# Fitting a nanobody to a HigA antitoxin, swap by swap

The target is a HigA family addiction module antidote protein from Mycobacteriales, and the binder is a 117-residue nanobody.

Target sequence: MATSGTREPIHPGFVLRTEFLEPLGITAYALGRAIGVDLRRVYAIVKEERTISVDTGLRLSRALGVDQMYWINLQARYDAQVAAEELTDELNSIECLIAK

Starting nanobody: QVQLVESGGGLVQAGGSLRLSCAASGIEFPGAMMAWYRQDPGKQRALVARITSAGYTEYDDSVKGRFTISRDNAKNTVHLQMNSLKPEDTAVYYCNAFGFMTQQEYWGQGTQVTVSS

Here is the predicted structure of the unmutated complex.
């Protein structure tokens, strides 16, 4: 039986591959050279096997002409979604300390 | 203001077909990934199908070959053609959008699909 009730978070590597590299005809090799990041790290990100570090994210934003926080925010959103799925019961048990 | 409005749900006999539609407004639709999720009572929403801005599709294994997601960027709509329906397809179906440039996720109100035996 497939996993039920689980959202599928969007990995930043999926966005990099499908919305930037493929449409623009940019190879992982060319990207790695342009941003000074090891080719194996670029491939791992594109395969959705590796996180985008802050350093790499800033380099990607510069090379791809997006806001400097673009990749940083996207990675944080992904990490939060993955963590929230694992922590649902614990998070639901936390009482909000802020009055309405 | 972003709105996603689903339609096309209803009651259908097993083996029948339905076509769900989702009209999007207030979003840069061509730059969004669109999806259909389902929700069973007491469970979290589960991905049924998604379609990228470039048109690549992905389906849950249980619906492959029976369901087809498509998009019409001219009309800002996404569709789910549901063929060979089974009672286990009964659920509330939600339209979902993720805007790549805004990094914002949006949900519709949901539409009930009920498949009777």

Residues are numbered sequentially along each chain, without an antibody numbering scheme. Every structure and outcome here is computed, and none has been measured in the lab.

The starting design sits against two helical stretches of the target and a loop near its N-terminus. In CDR1, M33 rests on the target's I10. In CDR2, T52 lies against target F14 and S53 hydrogen-bonds to target E19. CDR3 covers the target's Y70, L74 and R77, while framework residues Y37 and L47 meet its R7 and E8.

Each variant is built on, and compared with, the best design so far, called the reference.

## 1. F98N and E105S

In silico, this pair of CDR3 swaps lowers affinity relative to the reference. F98 lies against the target's I10, L74 and R77, and E105 forms salt bridges with its R7 and R77. The variant has no reliable pose. Losing either the greasy ring or the negative charge could be responsible.

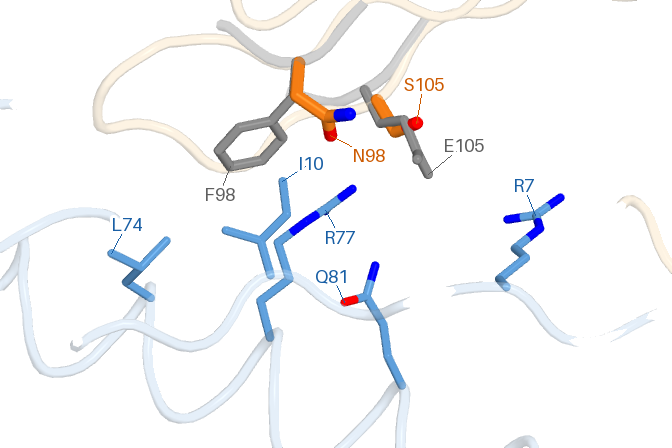
F98N and E105S laid onto the earlier pose near target R7, I10, L74, R77 and Q81, with old side chains gray, new ones orange and target residues blue. Each close-up shows one of several predicted models, with close polar atoms joined by dashes; only those that persist from model to model count as bonds in the text.

## 2. S53T and Q103L

With S53T and Q103L, predicted affinity stays about level. T53 keeps serine's hydrogen bond to target E19 and adds packing and a backbone bond there. L103 gives up glutamine's bonds to the backbone of target Y70 and L74, but nestles against Y70, N73 and L74 and bonds to R77 through its own backbone. Gains and losses may cancel, and the reference stays.

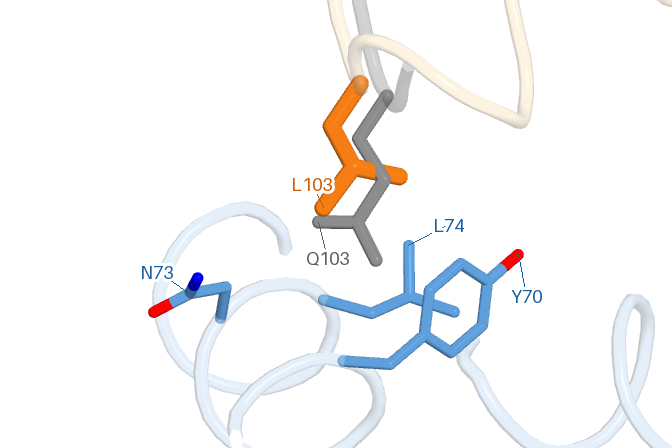
Q103L beside target Y70, N73 and L74.

## 3. F98Y

Set against the reference, F98Y is predicted to bind less well. Tyrosine adds only a hydroxyl to the ring that meets target I10, L74 and R77, yet no dependable pose emerges. As with the asparagine in variant 1, a polar group may be unwelcome in this largely hydrophobic spot.

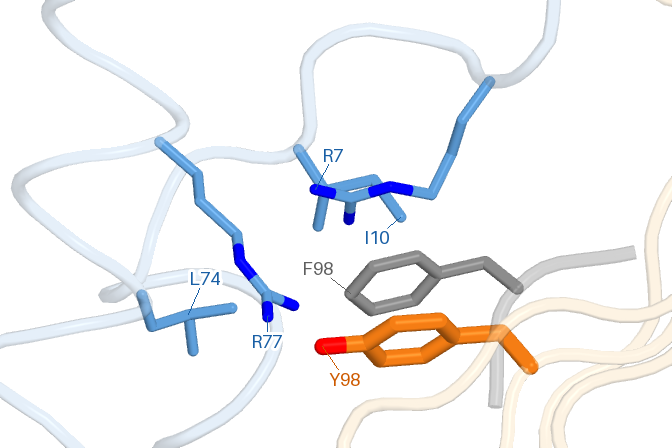
F98Y among target R7, I10, L74 and R77.

## 4. E58V

What E58V does, in the model, is reduce binding. E58 in CDR2 sits near the target's E8, so removing its charge might seem helpful, but the valine variant cannot be placed with confidence. The contacts don't explain why.

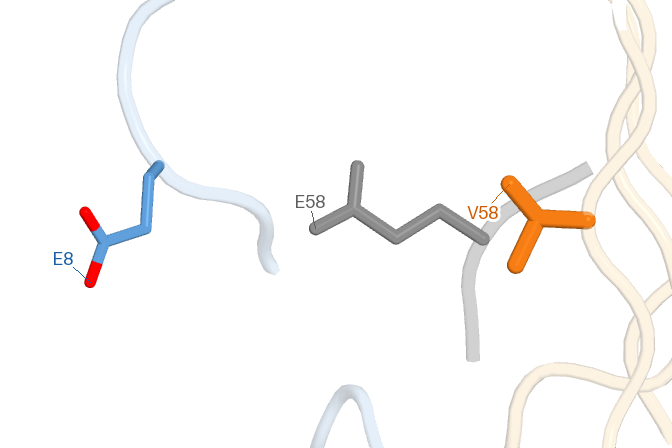
E58V near target E8.

## 5. E105Q

The computed affinity of E105Q is on par with the reference. Neutral glutamine loses the salt bridges to target R7 and R77 and leans on I10 instead. The pose shifts: binder R50 takes over from T52 on target F14, and binder A54 reaches target P23. New contacts may offset the lost charge pairing. E105 stays.

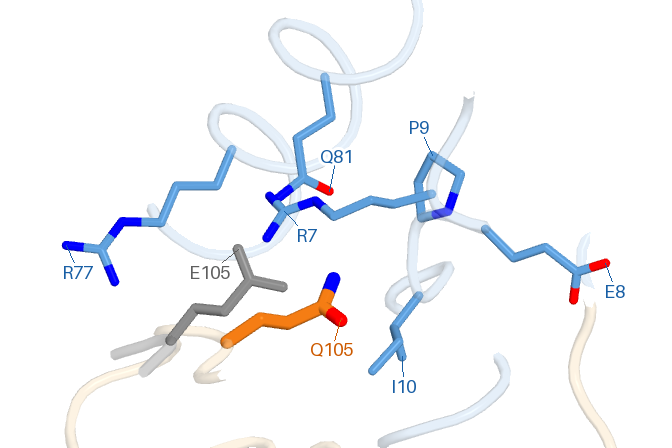
E105Q with target R7, E8, P9, I10, R77 and Q81.

## 6. T52P

For T52P, the prediction is a decline from the reference. T52 rests on the target's F14, and with proline there the complex has no trustworthy pose. Proline restricts the backbone and lacks an amide hydrogen, which could distort CDR2.

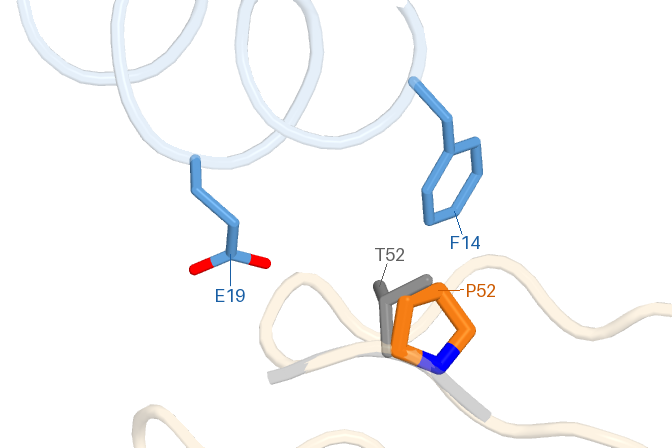
T52P laid onto the earlier pose beside target F14 and E19.

## 7. Y56T

Compared with the reference, Y56T is modelled as the better binder. Both tyrosine and threonine only graze target E22, so direct contact explains little. Nearby, binder S53 gains a backbone hydrogen bond to target E19, hinting that the smaller residue lets CDR2 settle. Y56T is carried forward.

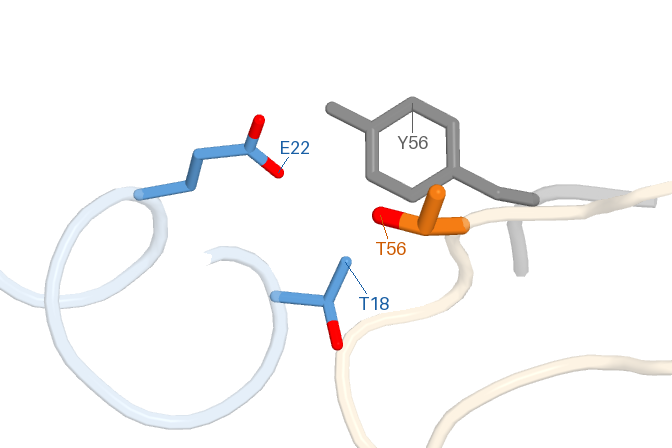
Y56T near target T18 and E22.

## 8. M101F

M101F weakens predicted binding. M101 in CDR3 only brushes the target's V66 and Y70, and the phenylalanine variant finds no convincing pose. A rigid ring may fit poorly here, though such light contacts offer little evidence.

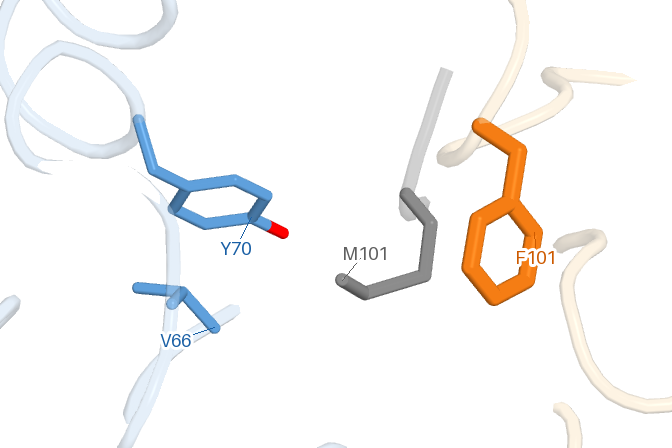
M101F laid onto the earlier pose near target V66 and Y70.

## 9. M33I

In silico, M33I improves affinity by a wide margin. Methionine lies on the target's I10 and F14; isoleucine keeps both and also touches E19. Elsewhere, binder R50 bonds to the backbone of target E8, T52 reaches target T18 and E105 bonds to target Q81, while F100 leaves target V15.

Isoleucine is compact and branches close to the backbone, which plausibly seats the whole face more snugly on this hydrophobic patch. This variant becomes the reference.

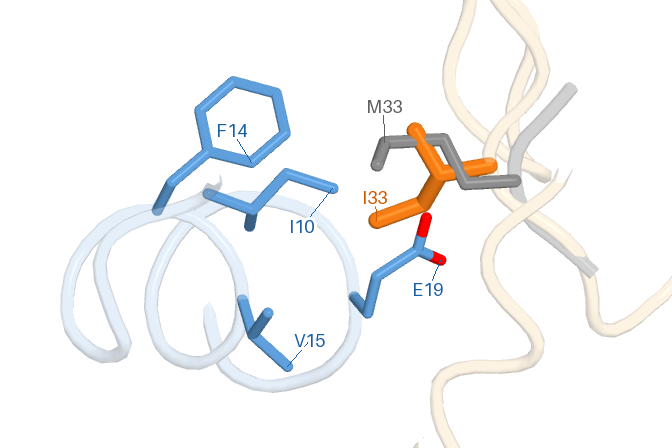
M33I against target I10, F14, V15 and E19.

## 10. I33H

The forecast for I33H is a steep drop in affinity. Histidine touches and hydrogen-bonds to target E19, but the contacts with I10 and F14 vanish and the nanobody adopts a different pose. A polar bond appears to be a poor trade for that hydrophobic fit.

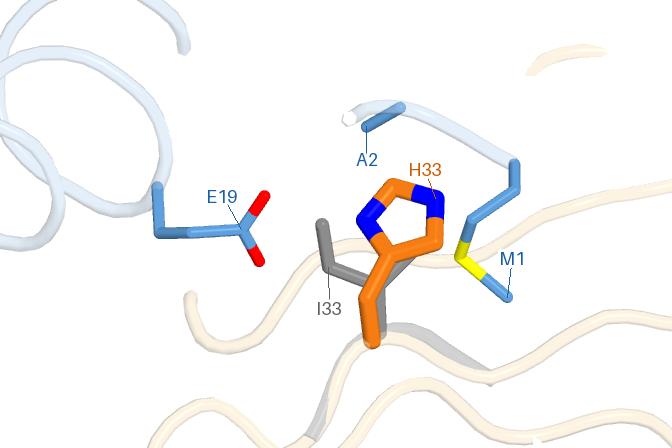
I33H, with the old binder laid onto the new pose, and target M1, A2 and E19.

## 11. F100S and Q103E

Next to the reference, F100S with Q103E is predicted to be far inferior. F100 leans on target E19 and bonds through its backbone to Y70, while Q103 bonds to the backbone of target Y70 and L74. No reliable pose remains. Serine removes nonpolar surface and glutamate cannot donate hydrogen bonds as glutamine does, so either might be to blame.

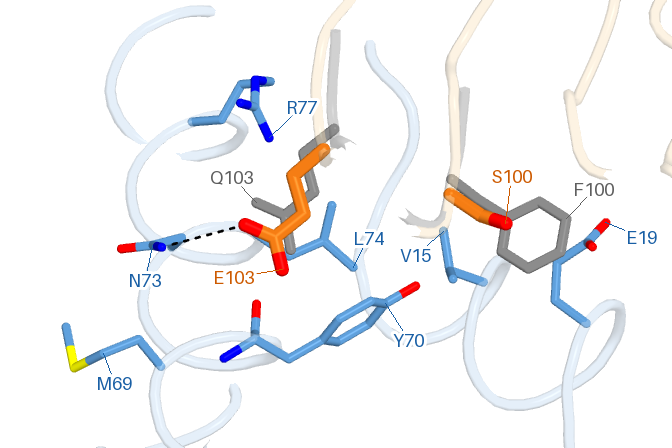
F100S and Q103E with target V15, E19, M69, Y70, N73, L74 and R77.

## 12. I33L and E58D

Together, I33L and E58D sharply reduce modelled binding. Leucine still meets target I10 and F14 but misses E19. E58 rests on F14 in this reference, whereas the shorter aspartate makes no lasting contact. The pose shifts, and binder R50 loses its bond to target E8. Exact shape seems to matter, though the two swaps cannot be separated.

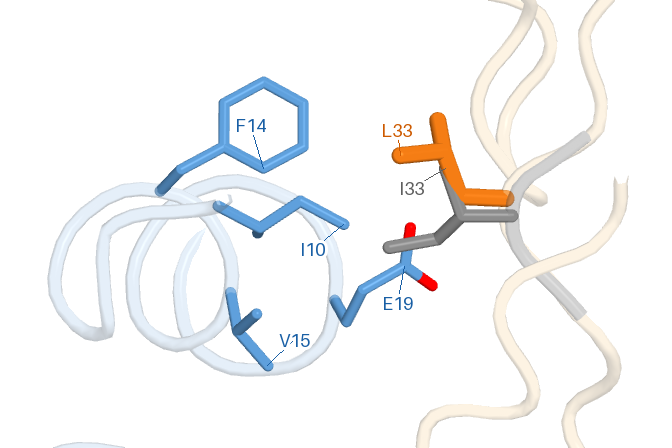
I33L beside target I10, F14, V15 and E19.

## 13. I33M and Q103L

Computed affinity falls far below the reference with I33M and Q103L. Methionine gives up target E19, and leucine keeps the packing on target Y70, N73 and L74 without glutamine's hydrogen bonds. Position 33 is the likelier cause, since this undoes the large gain of variant 9, while Q103L was part of a tie in variant 2.

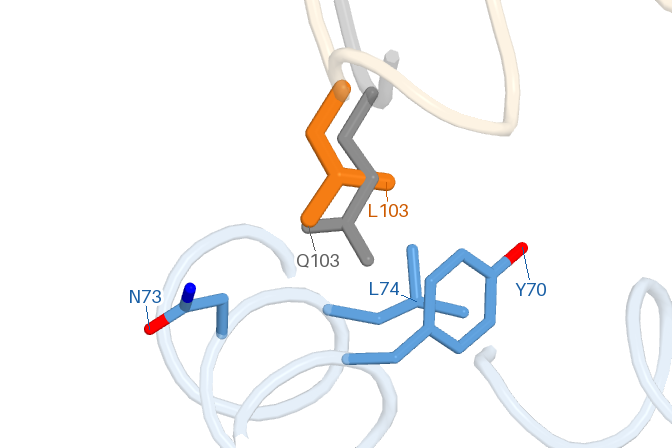
Q103L against target Y70, N73 and L74.

## 14. R50L and M101S

For R50L with M101S, a large loss of affinity is expected. R50 in CDR2 stretches across target I10 and F14 and bonds to the backbone of E8, while M101 merely skims target F20, V66 and Y70. The variant's pose is uncertain. Leucine lacks arginine's reach and hydrogen bonding, making R50L a suspect, but neither swap is tried alone.

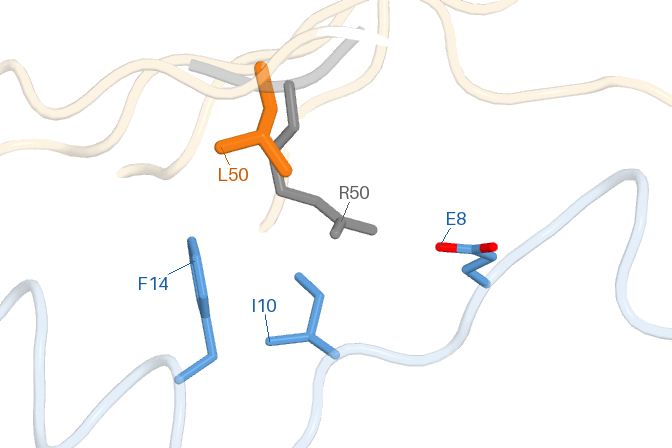
R50L near target E8, I10 and F14.

## 15. I33F

Measured only in the model, I33F binds far worse than the reference. With a ring replacing the isoleucine that fits against target I10, F14 and E19, no credible pose appears. Phenylalanine is probably too bulky, which suggests that hydrophobicity alone is not enough here.

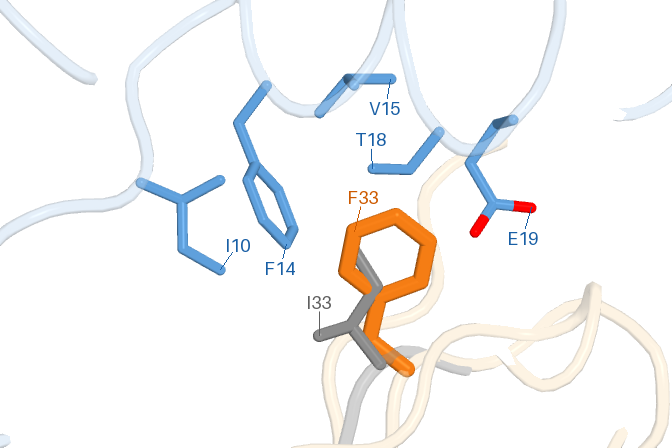
I33F among target I10, F14, V15, T18 and E19.

## 16. T52L and Y59R

What T52L and Y59R do is cut predicted binding heavily. T52 sits against the target's F14 and T18, whereas Y59 has no stable target contact. The variant cannot be placed reliably. Leucine may crowd the helix, or arginine may unsettle CDR2 indirectly.

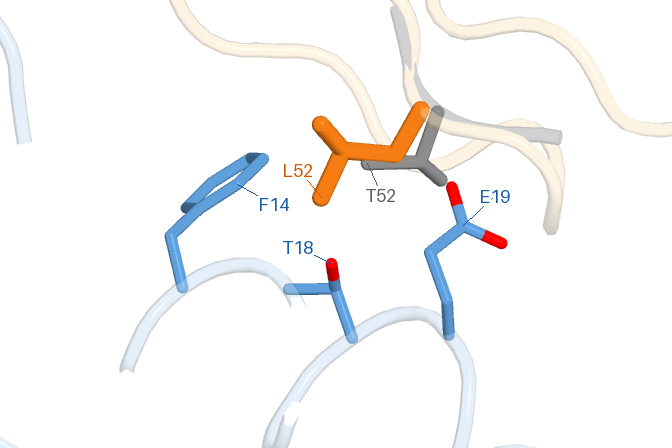
T52L laid onto the earlier pose beside target F14, T18 and E19.

## 17. S53T and F100V

In silico, S53T with F100V improves on the reference's affinity. T53 preserves serine's hydrogen bonds to target E19 and adds packing, presumably through its extra methyl. V100 retains both the contact with E19 and the backbone bond to target Y70, so the ring appears dispensable. Neither swap is isolated, and both are carried forward.

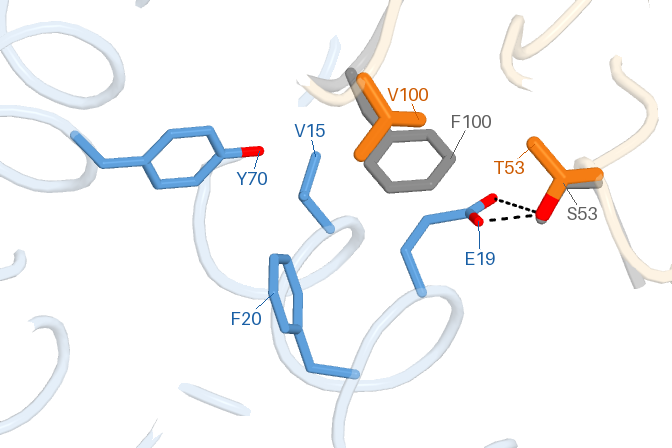
F100V and S53T with target V15, E19, F20 and Y70.

## 18. T52R

The prediction for T52R is a severe decline in binding. A long, charged arginine replaces the threonine tucked against target F14 and T18, leaving no dependable pose. Along with the proline and leucine results, this suggests a tight site suited to a small residue that leaves the backbone undisturbed.

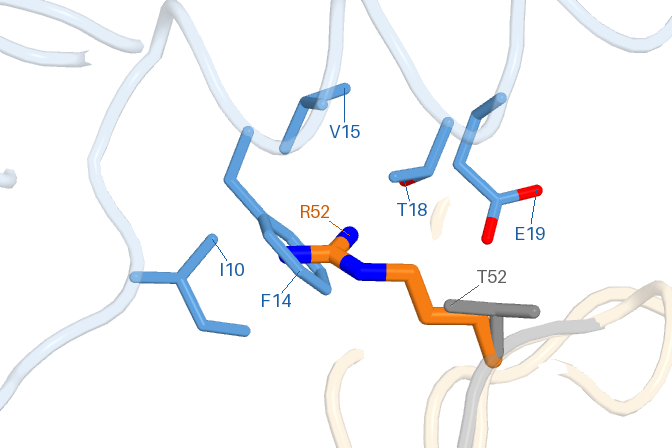
T52R laid onto the earlier pose with target I10, F14, V15, T18 and E19.

## The resulting design

The best design is variant 17, carrying M33I, S53T, Y56T and F100V. It is predicted to bind far better than the start, with a confidently modelled interface.

Final nanobody: QVQLVESGGGLVQAGGSLRLSCAASGIEFPGAIMAWYRQDPGKQRALVARITTAGTTEYDDSVKGRFTISRDNAKNTVHLQMNSLKPEDTAVYYCNAFGVMTQQEYWGQGTQVTVSS

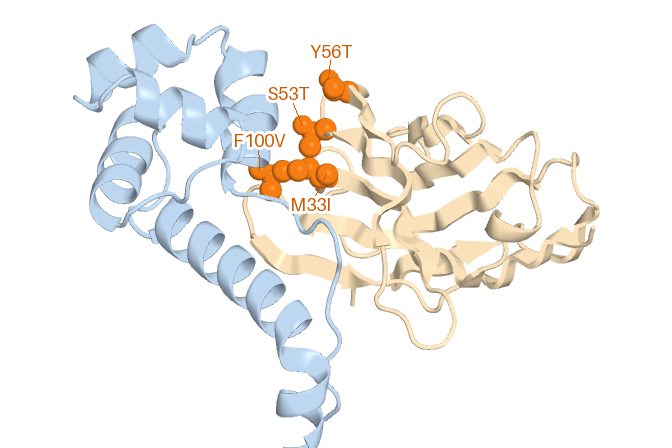
The whole final complex, with the target pale blue, the binder pale orange and side chains that differ from the start as orange spheres.

## What this target wants

The predictions favor a close hydrophobic fit on the target's I10 and F14. Isoleucine at binder position 33 gives the largest gain, supported by a long, hydrogen-bonding R50 and a small T52. Near target E19, they favor T53 and V100 as a pair, with threonine over tyrosine at binder position 56.

On the target's other helix, they favor a nonpolar F98 against L74 and R77. Binder Q103 supplies hydrogen bonding at target Y70, and E105 pairs with target R77, although replacements at both positions appear in variants that tie.

The models argue against rings at binder position 33, proline or long side chains at 52, and polar groups at 98. They also discourage valine at 58 and phenylalanine at 101, even though the contacts there give little warning.